# Mutating a minibinder against a hydrogenase maturation protease

The target was a hydrogenase maturation protease from a Marinimicrobia bacterium.

Target sequence: MNFSQLKCYIDRSGYRKILLLGLGNEFRGDDQAGLLLAKVLKERLASDYDINLVLAGTNPENYLDKIIEFAPDVVFVVDSADMKEEPGVVRMVNRSDLDGNLFSTHAFSPGLIEDYVRSQIDCEFKYLLIQGRSFLLGHPISNEVKKSIEEFR

Starting binder: MTKAERLRAELLKGLRAIERKYKRKGDAKKAQFARSGIVIVKGLVDDRQFFHFAKWLIKEIKKL

All structures and binding outcomes here were predicted by computer, not measured.

## Candidate 1: Q49L + F53D

Both mutations were in the binder's third helix, where Q49 lay against target D65 and F53 against target L112 and Y116. Computed binding fell sharply, and the starting binder remained the working design. No reliable pose emerged, plausibly because aspartate put a charge where an aromatic ring had covered hydrophobic surface.

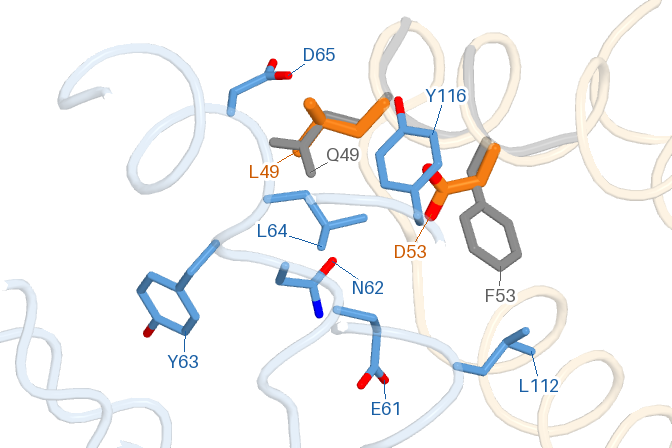
Q49L + F53D laid onto the earlier pose near target D65, L112 and Y116, with old side chains gray, new ones orange and target residues blue. Here and below, any dashes link polar atoms that lie close in one sampled model; the description keeps to bonds found in a majority of the models.

## Candidate 2: Q32L + R48S + F53V

Binder Q32 had grazed target S109, R48 had formed a salt bridge with target D65, and F53 had covered target L112 and Y116. The mutations were predicted to destabilize the complex. L32 reached target D99, but S48 lost the bridge, V53 kept only Y116, and binder W56 lost its hold on target S119. Those losses probably outweighed the gains.

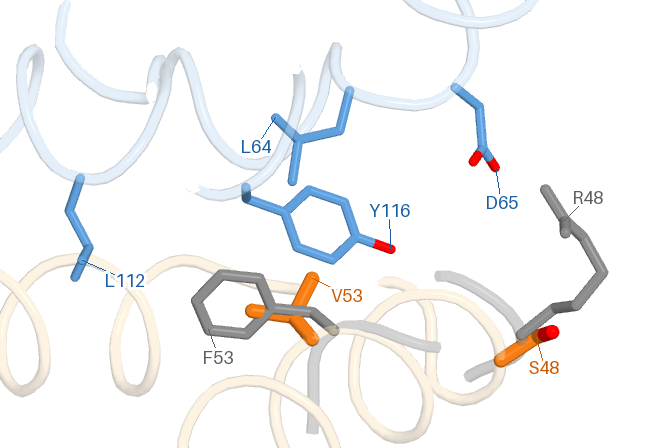
F53V and R48S beside target D65, L112 and Y116.

## Candidate 3: I40A + W56Y + L57P

Binder I40 had nestled against target E61, L112 and I113. W56 had spanned target L112, D115 and Y116 and hydrogen-bonded to S119, while L57 only brushed L112. Computed binding dropped steeply, leaving no dependable pose. Shrinking two central side chains could explain that, as could a proline disrupting helix 3.

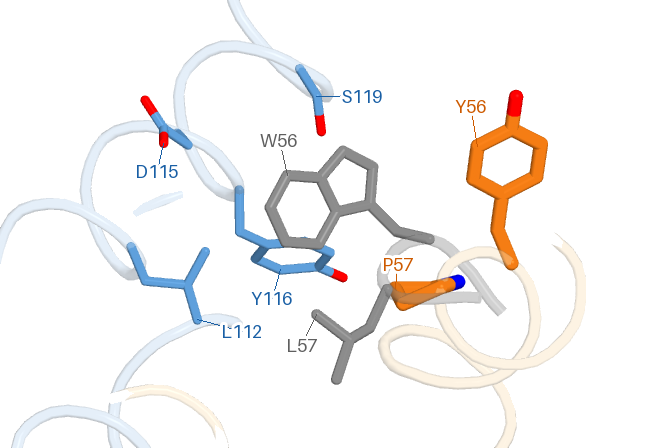
W56Y and L57P laid onto the earlier pose near target L112, D115, Y116 and S119.

## Candidate 4: S36F + G37R + D46P

In binder helix 2, S36 had rested on target L112 and G37 had skimmed it; loop residue D46 had lightly touched target N62. Computed binding went down. The pose shifted: R37 met L112, but binder F33 and I40 came off it and V39 left target F108. The bulkier side chains may have pried helix 2 away.

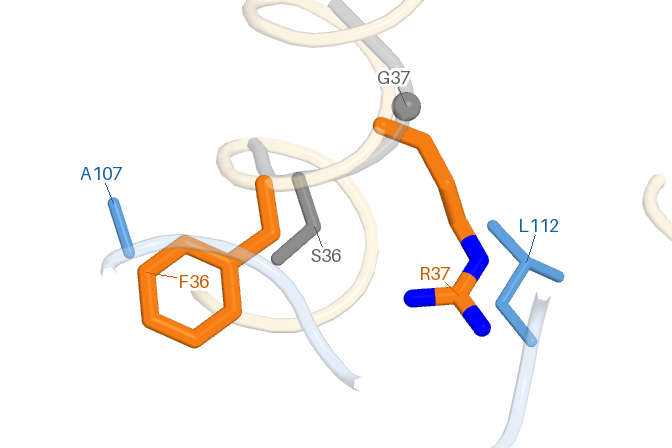
S36F and G37R near target A107 and L112, with the old binder laid onto the new pose.

## Candidate 5: V45K + D46W

In the binder's loop, V45 had touched target N62 and made a backbone hydrogen bond to it, while D46 barely reached it. Computed binding went up, and this became the working design. The contacts were unchanged and did not explain the gain. A more positive loop may have suited the target's acidic E61 and D65.

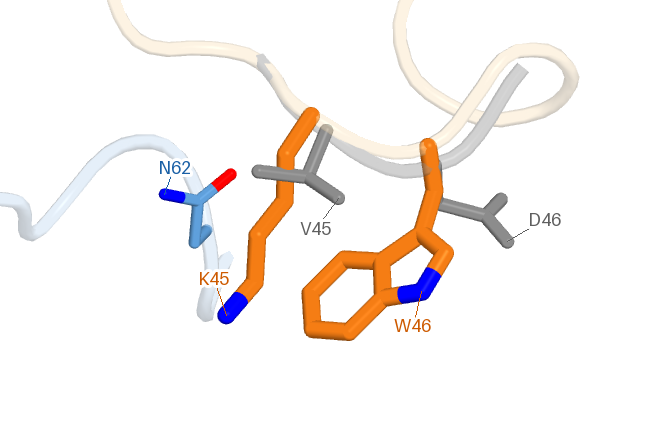
V45K + D46W beside target N62.

## Candidate 6: R35K + K45I + Q49N

Binder R35 had grazed target A107, K45 had held target N62, and Q49 had leaned on target D65. This set was predicted to destabilize the complex severely. K35 lost its faint contact, yet I45 kept the backbone bond and N49 added target L64, so the contacts offered little explanation.

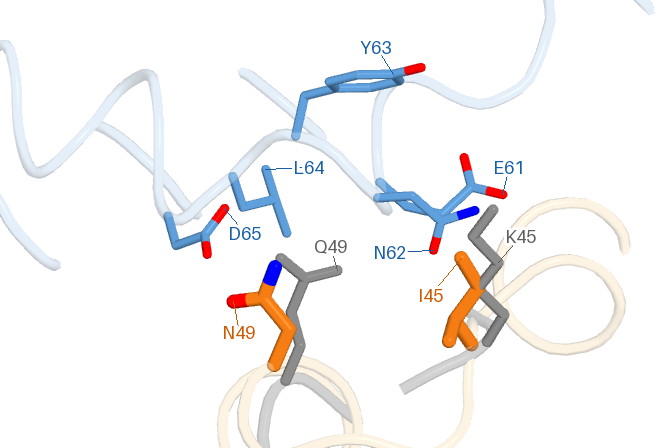
Q49N and K45I near target N62, L64 and D65.

## Candidate 7: I40W + L44D + Q49A

Binder I40 had sat among target E61, L112 and I113, with L44 against E61 and Q49 against D65. Computed binding plunged. In a different pose, W40 lay on target F108, S109 and L112 and hydrogen-bonded to the A107 backbone, while D44 and A49 touched little. Tryptophan was perhaps too large for the original site, and E61 may have repelled aspartate.

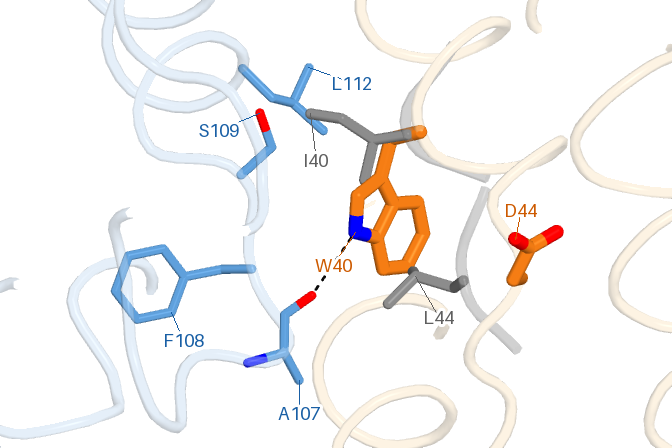
I40W and L44D with target A107, F108, S109 and L112, the old binder laid onto the new pose.

## Candidate 8: I18L + V39E

Binder I18, in helix 1, had no lasting target contact, whereas V39 had covered target A107 and F108. A large fall in computed binding followed. L18 stayed off the interface and E39 kept valine's partners, suggesting a cost for placing a carboxylate against nonpolar side chains.

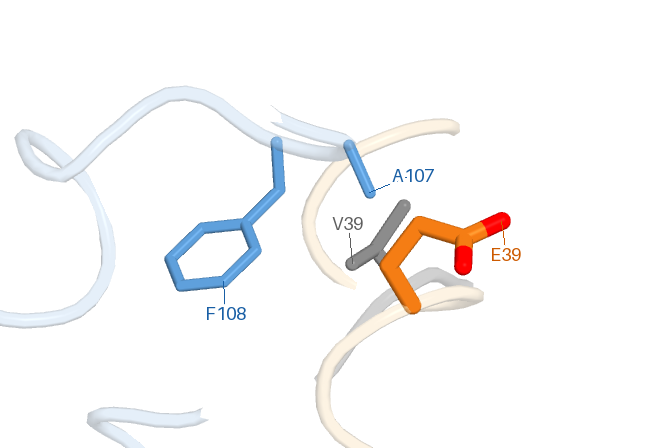
V39E against target A107 and F108.

## Candidate 9: S36Q + L44Y

Binder S36 had touched target L112 and hydrogen-bonded to the S109 backbone; L44 had rested on target E61. The pair was predicted to be strongly destabilizing. Q36 bonded to the L112 backbone instead, and Y44 added target L64. Serine's short reach may have fitted better, though neither mutation was tested alone.

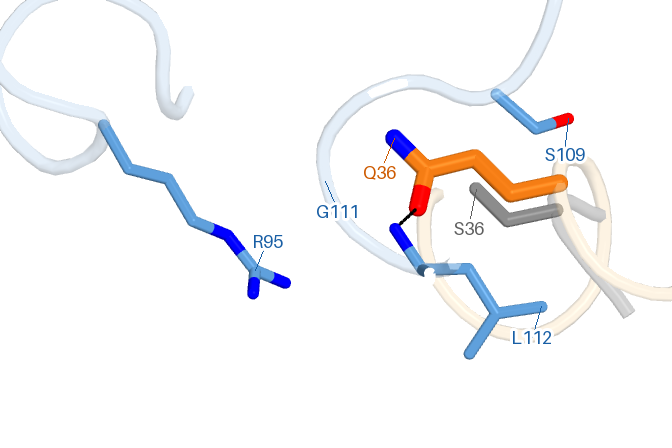
S36Q near target S109, G111 and L112.

## Candidate 10: L44M + K45S + F53W

Binder L44 had contacted target E61, K45 target N62, and F53 target L112 and Y116. Computed binding went far down. Without a trustworthy pose the cause was unclear, although the larger ring at 53 may have crowded the interface.

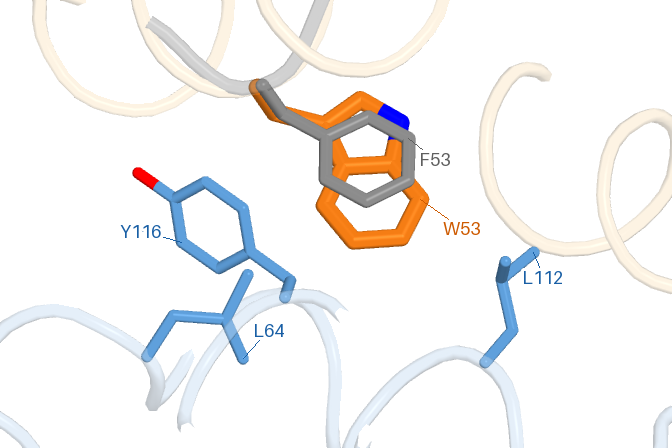
F53W with target L64, L112 and Y116.

## Candidate 11: T2S + W46D + H52R

Binder T2 had made no stable target contact, while W46 and H52 had only brushed target N62 and Y116, respectively. The mutations were predicted to stabilize the complex, and all three entered the working design. R52 formed a salt bridge with target D65, a likely source of the gain, even though the restored D46 put a negative charge near that same aspartate. S2 remained off the interface.

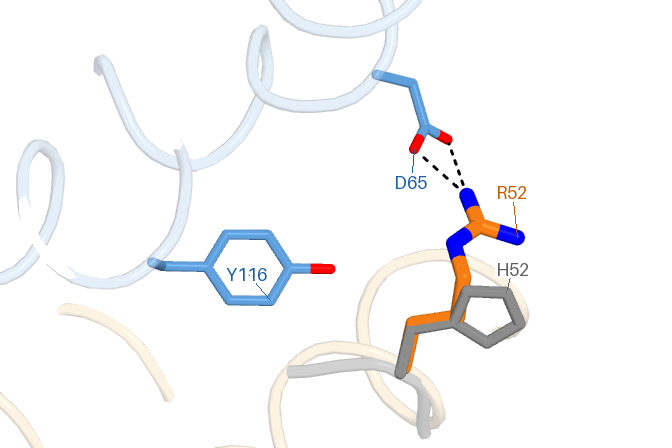
H52R beside target D65 and Y116.

## Candidate 12: Q32D + S36L + G43D

Binder Q32 had skimmed the target's A107–S109 loop, S36 had bonded to the S109 backbone, and G43 had made a backbone hydrogen bond to target N62. Computed binding fell heavily, and no convincing pose was found. Leucine could not supply serine's side-chain hydrogen bond, and aspartate at 43 may have hindered the close approach to N62.

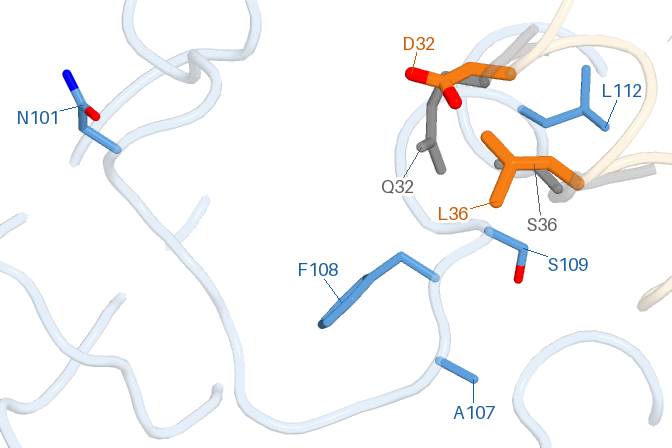
S36L and Q32D near target A107, F108, S109 and L112.

## Candidate 13: V39E + K45E

Glutamates replaced binder V39, which had lain on target A107 and F108, and K45, which had held target N62. Computed binding declined. Both positions kept their partners, so suspicion again fell on a charge at the nonpolar patch, though V39E was not isolated.

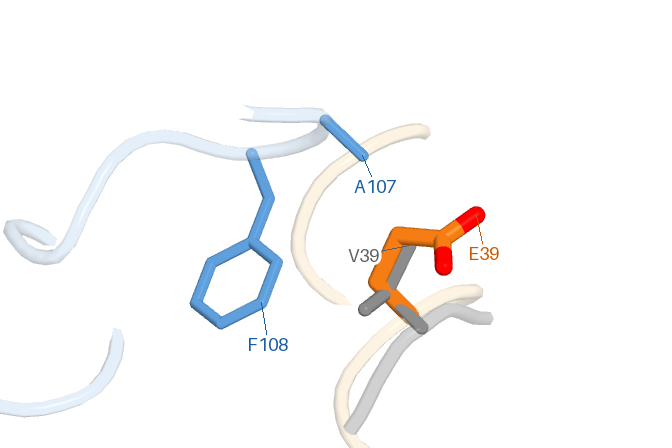
V39E beside target A107 and F108.

## Candidate 14: I18L + G37A + K45E

Binder I18 had been off the interface, G37 had just reached target L112, and K45 had bonded to target N62. Computed binding rose, making this the working design. The contacts stayed the same; alanine may have steadied helix 2, since it favors helices more than glycine does. With I18L and K45E both tolerated here, V39E became the likelier culprit in candidates 8 and 13.

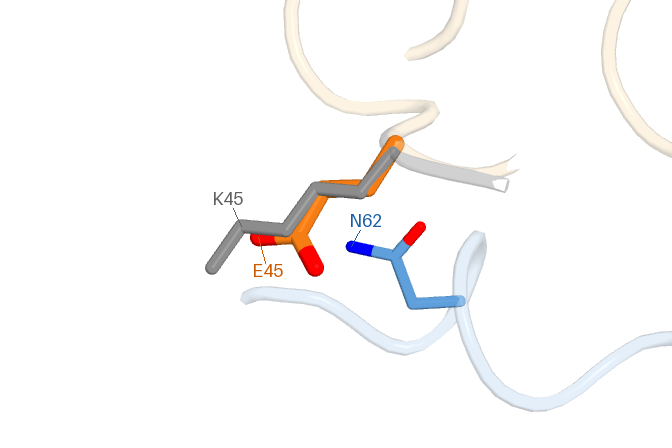
K45E beside target N62.

## Candidate 15: G43N + L44D + W56L

Binder G43 had bonded to target N62, L44 had met target E61, and W56 had stretched from target L112 to S119. The prediction was a much less stable complex. The binder sat differently, with N43 disengaged, D44 grazing target F108, and L56 on target L64 and Y116. Losing both the N62 bond and tryptophan's broad ring probably undermined the original pose.

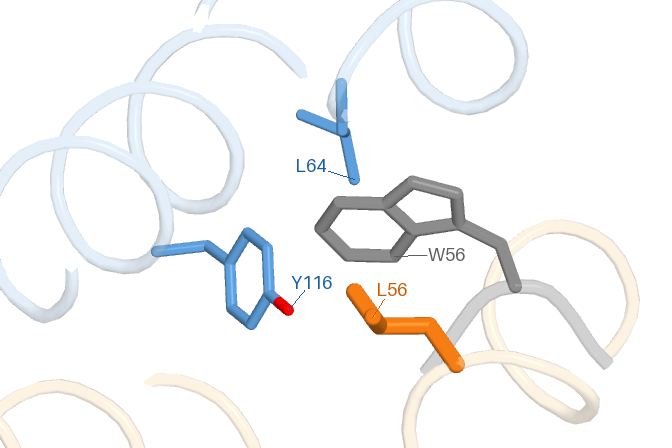
W56L near target L64 and Y116, with the old binder laid onto the new pose.

## Candidate 16: A37V + E45Y + Q49Y

Binder A37 had brushed target L112, E45 had held target N62, and Q49 had touched target L64 while hydrogen-bonding to Y116. Computed binding sank sharply. No reliable pose remained, possibly because three bulkier side chains could not all fit.

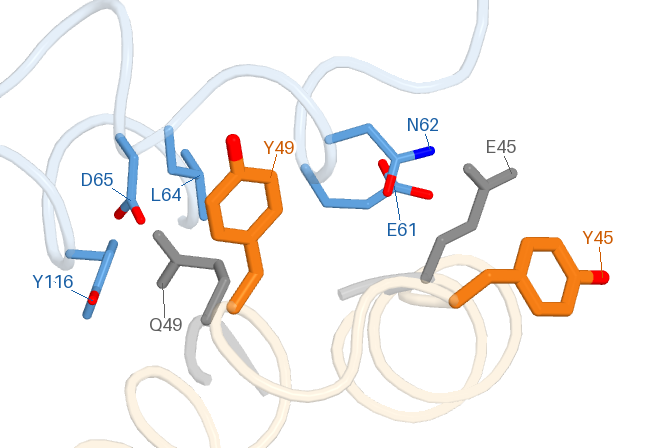
Q49Y and E45Y near target N62, L64 and Y116.

## What this target wanted from a binder

Candidate 14 was the best design, with computed binding far above the start. It carried T2S + I18L + G37A + V45E + H52R.

Final binder: MSKAERLRAELLKGLRALERKYKRKGDAKKAQFARSAIVIVKGLEDDRQFFRFAKWLIKEIKKL

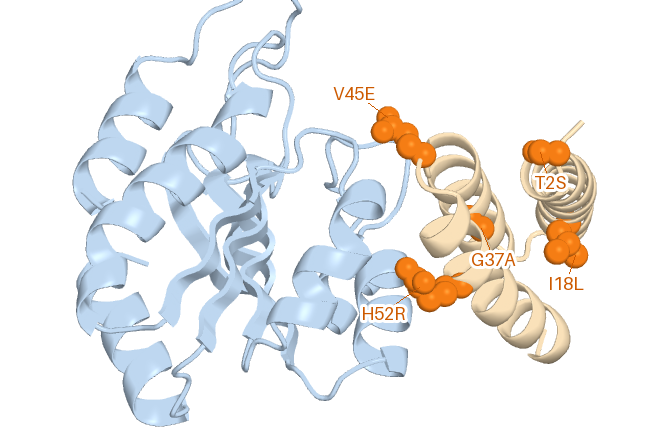
The final complex, with the target pale blue, the binder pale orange and side chains differing from the start as orange spheres.

The predictions favored hydrophobic cover for the target's helix and neighboring loop: binder F33 and I40 on L112, V39 on A107 and F108, F53 on Y116, and W56 reaching from L112 to S119. They also favored small binder residues where the chains came close: serine at 36 to bond with the target's S109 backbone, alanine at 37 and glycine at 43.

On the polar side, the preferred design had backbone bonds from binder 43 and 45 to target N62, Q49 bonded to target Y116, and R52 paired with target D65. Position 45 accepted either charge, while leucine remained the choice at 44, beside target E61.

Because mutations came in groups, individual penalties were inferences. The predictions argued against acidic residues at binder 39, 43, 44 or 53, extra bulk at 36, resizing I40, F53 or W56, and proline in helix 3.